# Antibody Fv variants against an HTH arsR-type domain-containing protein

The target was an HTH arsR-type domain-containing protein.

Target sequence: MVQFVHPARQDITLAGVLAALADPARLMIVKSLIGQKDCMSCTAAAPCPDMAKSTLSNHFRVLREAGLIHTTKQGVEHRNAVRVADINARFPGLLKTILKHADE

Starting Fv, numbered sequentially along each chain: VH: QVQLVQSGAEVKKPGASVKVSCKAFGYNLEDYDVHWVRQAPGQGLEWVGWILPFLEATNYAQKFQGRVTMTRDTSISTAYMELSRLRSDDTAVYYCARLNDHSWGLGIWGQGTMVTVSS VL: DIQMTQSPSSVSASVGDRVTIACRASESVRSILNWYQQRPGKAPQLLIYAASSLASGVPSRFSGSGSGTDFTLTINSLQPEDFATYYCQQMTNGRYTFGGGTKLEIK

Co-folded model of the target and the binder:
């Protein structure tokens, strides 16, 4: 049995969210996951096709530990979803505003 | 409990529009997707499209581009699907649905709304 | 758009039988494939997500397998309540497509 540890909603901090989203690659990963809603694996959600697997895996770990995504392991695949309800409950309007400007 | 309750059956003439409502209970509508799926009598399921969580963006099946509009009014916890320039082959039951948390399948469905298009 | 082909379109079987339903995608959907059960007059219900994961409350006699383009739903030891139509569904790139359905009838 393999499980990932995710922070509880009340343990998600503003500083953690902002630090996790300060990286352009992680910002685009989050935007891609919301726009597809299809349980993407780490490699399927890559913001660029040439990104090394270890670099991509670390981006997902940072997002997961900040409370931005939920990761489930299914066989050899990781499936990721943005924790929209939790982030909105903690910081109303924050994620929406950030993603509106994510292309900048 | 999490529940989706849809508006009642509609009878329309060809060329008209129909707007089906889907009221959400037990969760904040803005935080989740809303999918629309239709089923013509005796036929299979057909995905119409979805509206994204809190974003003002939608994804429609190519077949419905230009004829469908999906919206929501969060003040009354209600999502809508409007289909215009109706034809007789738009006669179907229209379902709203939502993805389950973390399972990535459409696990929460409305009861369906029959839309009949006849002259 | 990705086309989903189910076979057979209908099948007759007896209680206790093992039934297998196939679903083929026109291009790879990896493991992003779901199965639904729809009883007559009811909304669909999710059975399996991610090709092989059982949805909550679904009996273990249901199983899913496959990846890429070829997928299978198997029902072991068919029960009377399993009379329904079964649909596969892919959801890659934020766009969704259902198979044509398989109607399961009891002999």
């Amino acid at each position: 049995m393999v499980q990932f540890v995710h922070p509880a909603r009340q343990d998600i901090t503003l500083a953690g969210v902002l630090a996790a989203l300060a990286d352009p690659a992680r910002l685009m990963i989050v935007k891609s996951l919301i726009g597809q809603k299809d349980c993407m694996s780490c490699t399927a959600a890559a913001p660029c096709p040439d990104m090394a697997k270890s670099t991509l895996s670390n981006h997902f770990r940072v997002l997961r530990e900040a409370g931005l995504i939920h990761t489930t392991k299914q066989g050899v695949e990781h499936r990721n979803a943005v924790r929209v309800a939790d982030i909105n409950a903690r910081f109303p309007g924050l994620l929406k505003t950030i993603l509106k400007h994510a292309d900048e | 409990q999490v529940q989706l309750v849809q508006s009642g059956a509609e009878v329309k003439k060809p060329g008209a529009s129909v707007k089906v409502s889907c009221k959400a209970f037990g969760y904040n509508l803005e935080d989740y997707d809303v999918h629309w799926v239709r089923q013509a009598p005796g036929q299979g399921l057909e995905w119409v499209g979805w509206i994204l969580p809190f974003l003002e963006a939608t994804n429609y099946a190519q077949k419905f581009q230009g004829r469908v509009t999906m919206t929501r009014d969060t003040s009354i916890s209600t999502a809508y699907m409007e289909l215009s320039r109706l034809r007789s082959d738009d006669t179907a039951v229209y379902y709203c649905a939502r993805l389950n948390d973390h399972s990535w399948g459409l696990g929460i469905w409305g009861q369906g709304t029959m839309v009949t298009v006849s002259s | 758009d990705i086309q989903m082909t189910q076979s057979p379109s209908s099948v007759s079987a007896s209680v206790g039988d093992r039934v297998t339903i196939a679903c083929r995608a026109s291009e790879s959907v990896r493991s992003i494939l779901n199965w639904y059960q729809q009883r007559p007059g009811k909304a669909p219900q999710l059975l399996i997500y991610a090709a092989s994961s059982l949805a909550s409350g679904v009996p273990s006699r249901f199983s899913g397998s496959g990846s890429g383009t070829d997928f299978t739903l198997t029902i072991n030891s068919l029960q009377p309540e399993d009379f329904a139509t079964y649909y596969c569904q892919q959801m890659t790139n934020g766009r969704y497509t259902f198979g044509g359905g398989t109607k399961l009838e009891i002999k």

All structures and changes in binding described here were computed, not measured.

## CDR-L1 and CDR-H3

Step 1. Light-chain R30G was expected to weaken binding relative to the starting design. Arg30, in CDR-L1, had formed a hydrogen bond with Ser41 in a target loop. Glycine has no side chain to make that bond and also loosens the backbone. Either effect may have mattered, but the variant could not be placed reliably on the target. Arg30 was kept.

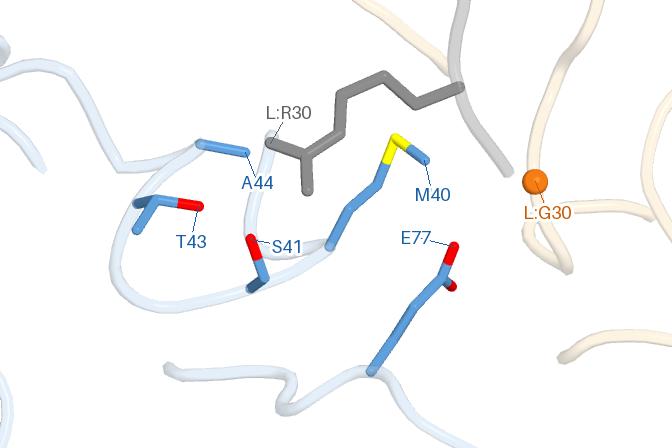
Light-chain R30G near target Ser41 and Glu77, with the old side chain in gray, the new residue in orange and target residues in blue. Here and below, any dashes link polar atoms that lie close in one sampled model; the text goes by what most predictions agree on, which may be fewer bonds.

Step 2. Versus the best design so far, still the starting Fv, heavy-chain W104F was predicted to bind about equally well. Trp104, in CDR-H3, had rested against target Cys39 and the strand residues Arg79, Asn80 and Ala81. Phenylalanine lost Cys39 but kept the strand contacts, and light-chain Arg30 gained a salt bridge with target Glu77. A smaller aromatic ring seemed adequate, but with no clear gain it was not adopted.

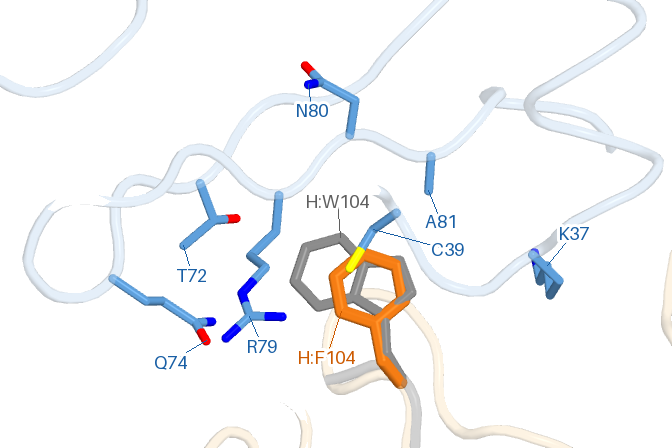
Heavy-chain W104F with target Cys39, Arg79, Asn80 and Ala81.

Step 3. The heavy-chain W104L variant was predicted to show weaker binding than the best design so far. Its position on the target was uncertain. Leucine is hydrophobic but lacks the flat face shared by tryptophan and phenylalanine, which suggested that the strand around target Arg79 needed more than hydrophobicity. Trp104 stayed.

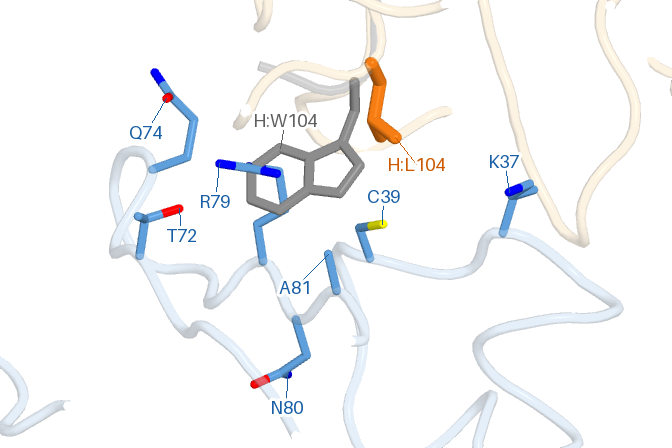
Heavy-chain W104L beside target Cys39 and Arg79 to Ala81.

## The heavy-chain loops and CDR-L1

Step 4. The mutation modeled here was heavy-chain L52Y, and it appeared to impair binding. Leu52, in CDR-H2, had only grazed target Ile34 and Gly35 at the end of a helix. The bulkier tyrosine may have crowded that spot, although no dependable structure of the complex was available to show it. Leucine was retained.

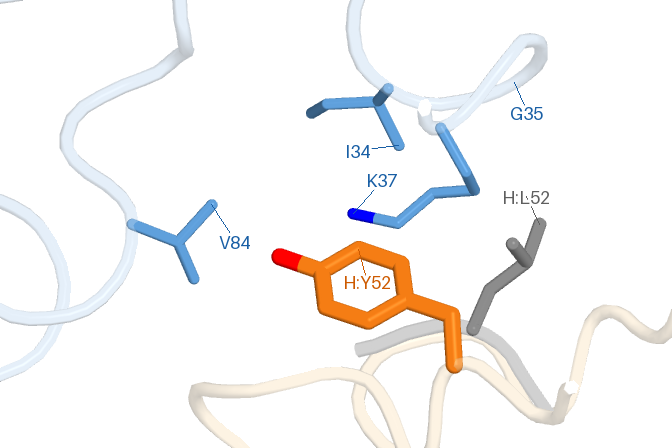
Heavy-chain L52Y with target Ile34, Gly35 and Val84.

Step 5. Heavy-chain W104Y against the best design so far came out as a rough tie in predicted binding. Of the tryptophan's contacts, tyrosine kept only target Arg79. Light-chain Ser31 lost its backbone hydrogen bond with that arginine, while light-chain Ile32 gained contact with target Asp38. The result again suggested that this position accepted different aromatic rings, and the design was left unchanged.

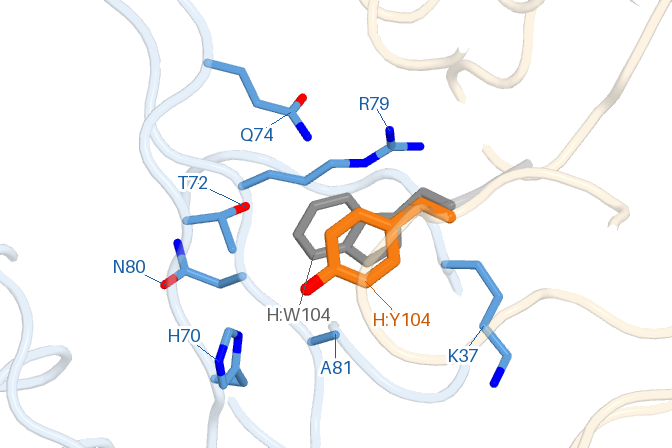
Heavy-chain W104Y with target Arg79, Asn80 and Ala81.

Step 6. Following heavy-chain D31F, the target was predicted to be bound far worse than by the best design so far. Asp31, in CDR-H1, had lain against Ala85 and hydrogen-bonded to Asn88 on a target helix. The variant had no trustworthy placement. Phenylalanine probably failed because its large ring could not supply the polar contact, and it was dropped.

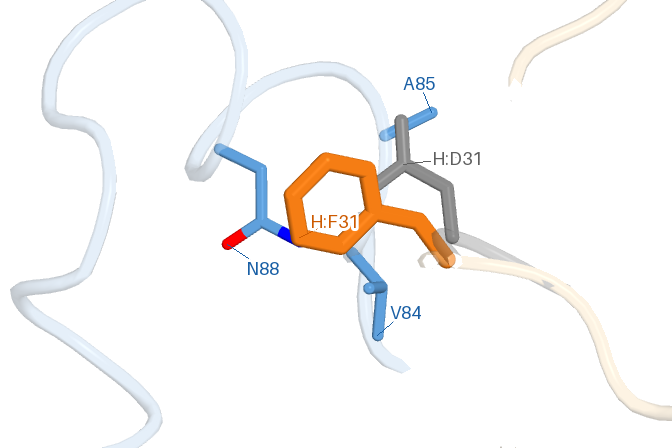
Heavy-chain D31F laid onto the earlier design's pose, with target Val84, Ala85 and Asn88.

Step 7. Light-chain R30L was expected to weaken binding greatly. Like glycine, leucine could not replace the arginine's hydrogen bond to target Ser41, and the binding arrangement was again unresolved. Since both a minimal and a hydrophobic residue fared worse, the long, positively charged side chain seemed to be what mattered. Arg30 remained.

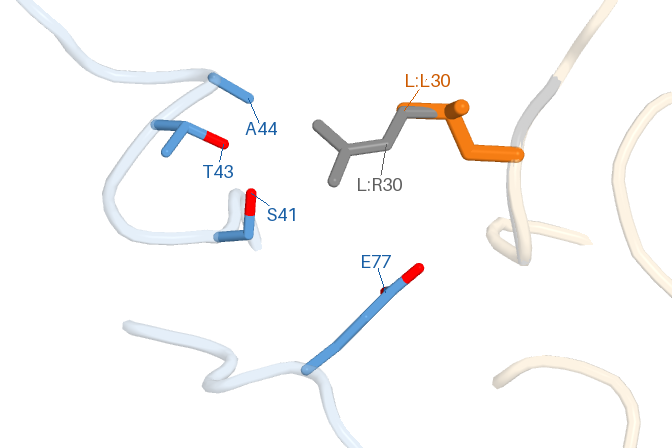
Light-chain R30L laid onto the earlier design's pose, with target Ser41 and Glu77.

Step 8. Versus the best design so far, heavy-chain W104V was computed to bind worse. No well-defined complex emerged. Short, branched valine probably could not cover target Arg79 to Ala81 as a ring could. Both aliphatic replacements had now lost ground where both aromatic ones had held level, and tryptophan was kept.

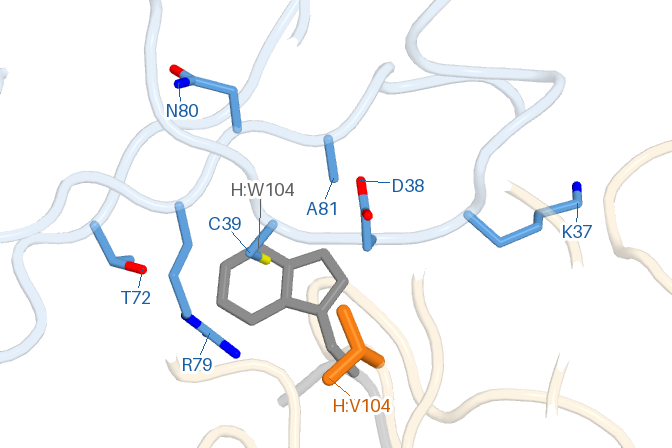
Heavy-chain W104V with target Cys39, Arg79, Asn80 and Ala81.

## The target helices and the Gln36 loop

Step 9. The heavy-chain D33Y variant was predicted to show far stronger binding than the best design so far. Asp33, in CDR-H1, had touched target Lys37 without forming a salt bridge. Tyrosine instead lay against target Gln36 and hydrogen-bonded to the backbone of Ile34. Helix ends often expose unpaired backbone groups, and tyrosine's reach probably let it satisfy one while its ring covered the adjoining loop.

Other contacts shifted too. Heavy-chain Phe54 exchanged target Ile34 and Leu99 for Asn88, heavy-chain Leu55 met target Lys96, and light-chain Arg30 formed a salt bridge with target Glu77. D33Y was carried forward.

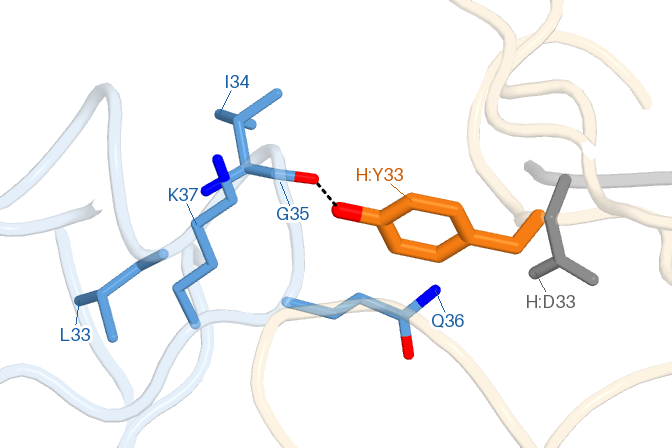
Heavy-chain D33Y with target Leu33, Ile34, Gly35, Gln36 and Lys37.

Step 10. Light-chain N93G was modeled next, and it appeared to impair binding severely compared with the D33Y design. Asn93, in CDR-L3, had brushed target Gln36, Lys37 and Ala45, whereas glycine kept only a faint contact with Gln36. Heavy-chain Phe54 lost target Asn88, and light-chain Tyr49 lost target Gln74. These modest changes did not fully explain so large a drop, though glycine may have made the loop too flexible. Asn93 stayed.

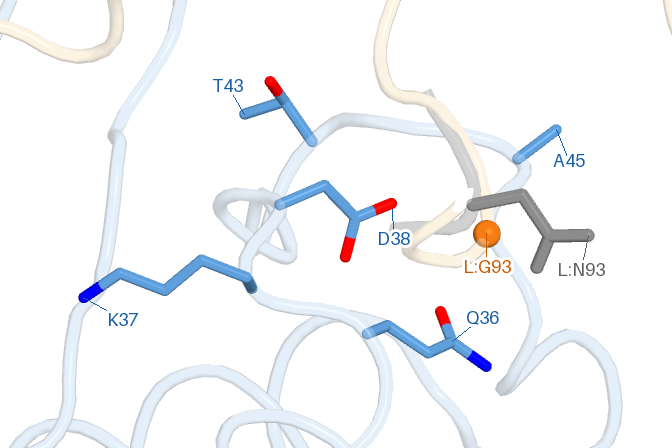
Light-chain N93G with target Gln36, Lys37 and Ala45.

Step 11. Between heavy-chain L52I and the best design so far, predicted binding favored the existing design by a wide margin. Leu52 by now sat against target Ile34, and the isoleucine variant could not be positioned with any certainty. The two side chains are the same size, but isoleucine branches closer to the backbone. Together with the tyrosine result, this pointed to a strict shape requirement, and leucine was kept.

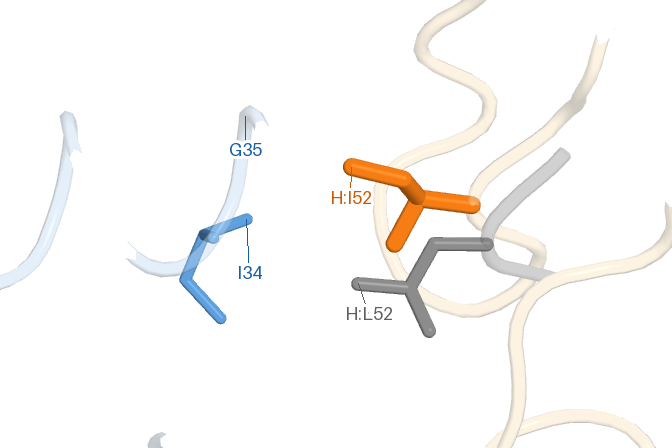
Heavy-chain L52I beside target Ile34 and Gly35.

Step 12. Following heavy-chain D31R, the target was expected to be bound far worse than by the best design so far. Asp31 had contacted target Val84 and Ala85 while hydrogen-bonding to Asn88. The variant's structure was too uncertain to assign contacts. Arginine can form hydrogen bonds, but it is much longer and oppositely charged. With phenylalanine also disfavored, a short acidic side chain seemed the better fit, and Asp31 remained.

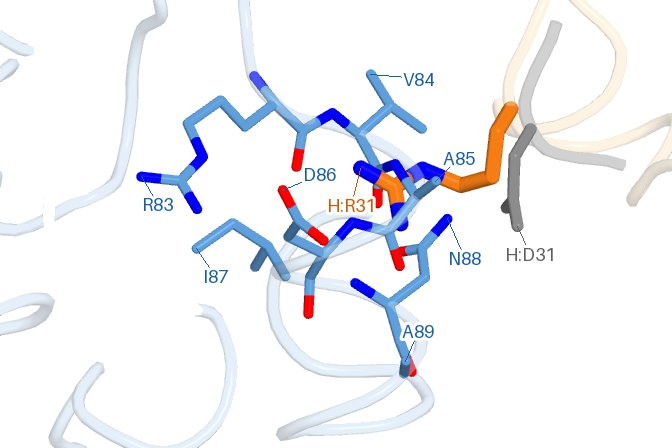
Heavy-chain D31R laid onto the earlier design's pose, with target Arg83 to Ala89.

Step 13. Heavy-chain W50Y was expected to weaken binding sharply. Trp50, in CDR-H2, had covered target Gly35, where the absence of a side chain lets a broad ring approach the backbone. The smaller tyrosine may have covered it poorly, although the model gave no reliable view of the complex. The same exchange had been tolerated at heavy-chain position 104, so aromatic swaps had to be judged site by site. Trp50 was retained.

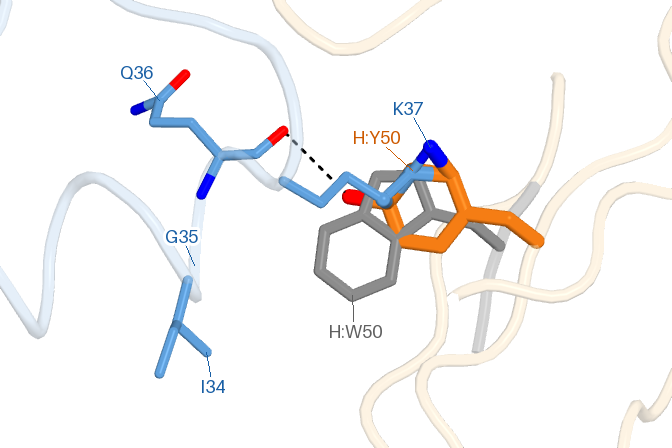
Heavy-chain W50Y with target Ile34, Gly35, Gln36 and Lys37.

## The target strands

Step 14. Versus the best design so far, light-chain I32R was predicted to bind better. Ile32, in CDR-L1, had leaned on target Arg79. Arginine preserved that contact and also reached target Glu77, packing against it and forming a salt bridge. This put a positive charge near Arg79, but the pairing with Glu77 apparently outweighed the repulsion. Elsewhere, heavy-chain Trp50 gained target Gln36 and light-chain Tyr49 lost target Gln74. I32R was carried forward alongside heavy-chain D33Y.

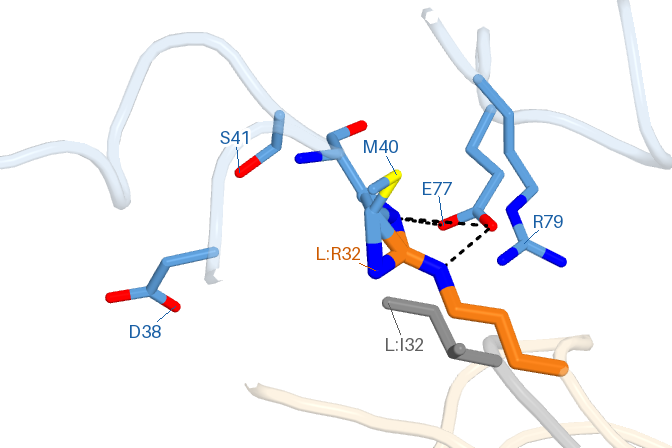
Light-chain I32R with target Asp38, Glu77 and Arg79.

Step 15. The light-chain R32E variant was predicted to show weaker binding than the best design so far. Glutamate replaced the like-charge contact at target Arg79 with a salt bridge, but gave up the bridge to Glu77 and the packing against both residues. With target Asp38 also nearby, this patch of mixed charge probably suited a long positive side chain better than a negative one. Arg32 was kept.

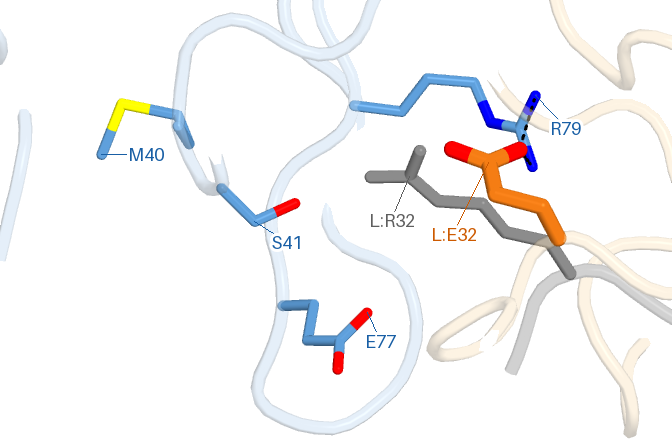
Light-chain R32E with target Glu77 and Arg79.

Step 16. The model in this case carried heavy-chain D101T, which appeared to enhance binding. Asp101, in CDR-H3, had made no consistent contact with the target. Threonine hydrogen-bonded to target His70 and sat against Ala81, and heavy-chain Ser103 gained a backbone hydrogen bond with target Gln74. Having both a hydroxyl and a methyl group plausibly suited these neighboring polar and nonpolar strand residues. D101T joined the best design so far.

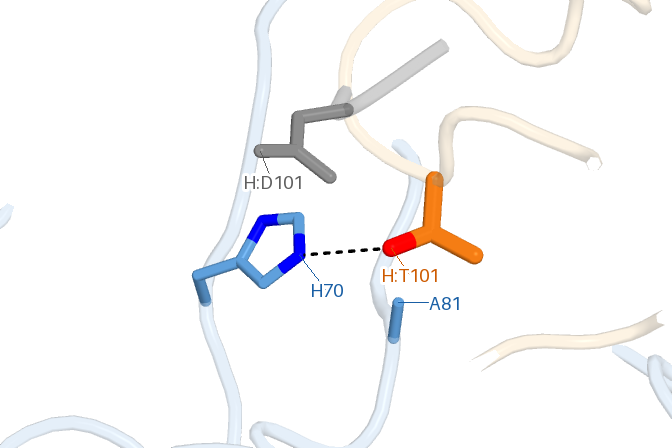
Heavy-chain D101T, with the old binder laid onto the new pose beside target His70 and Ala81.

## CDR-L3 and the Gln36 loop

Step 17. Light-chain Y96F against the best design so far left the advantage in predicted binding with the existing design. Tyr96, in CDR-L3, had both touched and hydrogen-bonded to target Gln36, whereas phenylalanine held no lasting contact. Heavy-chain Trp50 also lost Gln36, and heavy-chain Leu55 lost target Ile34. Since only a hydroxyl was removed, its hydrogen bond probably helped seat the target loop between the two chains. Tyr96 stayed.

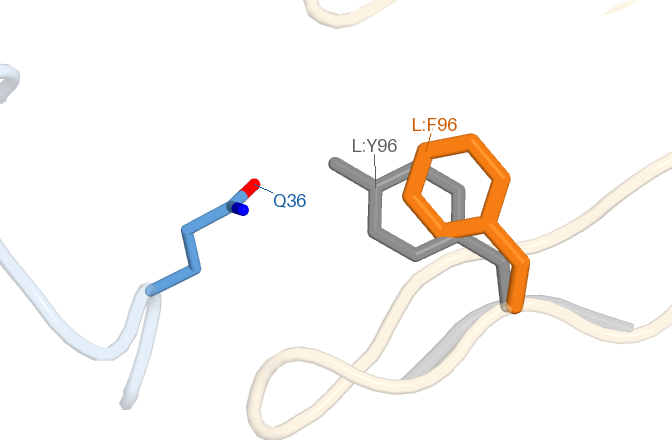
Light-chain Y96F beside target Gln36.

## The whole interface

The best design overall came from step 16 and combined heavy-chain D33Y+D101T with light-chain I32R. It was predicted to bind far better than the starting Fv, and its interface was modeled with confidence.

Final sequence: VH: QVQLVQSGAEVKKPGASVKVSCKAFGYNLEDYYVHWVRQAPGQGLEWVGWILPFLEATNYAQKFQGRVTMTRDTSISTAYMELSRLRSDDTAVYYCARLNTHSWGLGIWGQGTMVTVSS VL: DIQMTQSPSSVSASVGDRVTIACRASESVRSRLNWYQQRPGKAPQLLIYAASSLASGVPSRFSGSGSGTDFTLTINSLQPEDFATYYCQQMTNGRYTFGGGTKLEIK

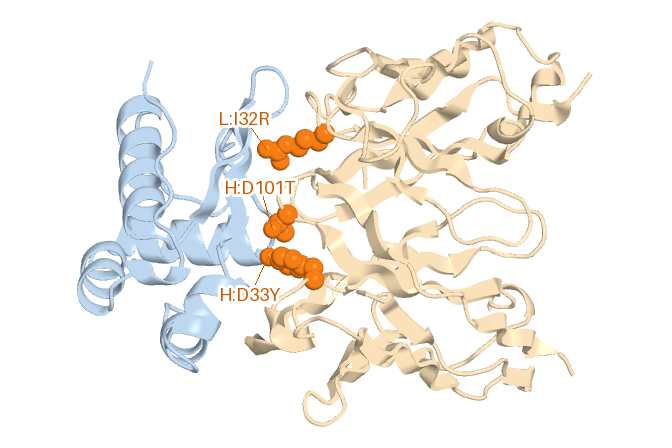
The whole final complex, with the target in pale blue, the binder in pale orange and the side chains that differ from the start as orange spheres.

Around target Leu33 to Gln36, the predictions favored aromatic side chains and well-placed hydroxyls. In the final model, heavy-chain Tyr33 hydrogen-bonded to the backbone of Leu33 and Ile34, heavy-chain Trp50 covered Gly35 and Gln36, and light-chain Tyr96 bonded to Gln36. Leucine was preferred at heavy-chain position 52, against target Ile34, and a short acid at heavy-chain position 31, facing target Asn88. Heavy-chain Phe54 and Leu55 added hydrophobic contact with the target helices, though neither was varied.

Along the target strands, the predictions favored an aromatic ring at heavy-chain position 104 and the small, neutral threonine at 101. They also favored arginine at light-chain positions 30 and 32. Both paired with target Glu77 in the final model, where Arg32 also reached target Asp38.

The predictions argued against aliphatic residues at heavy-chain position 104, bulky ones at 31, and even conservative changes at 50 and 52. On the light chain, they disfavored removing the charge at 30, reversing it at 32, placing glycine at 93 and losing the hydroxyl at 96.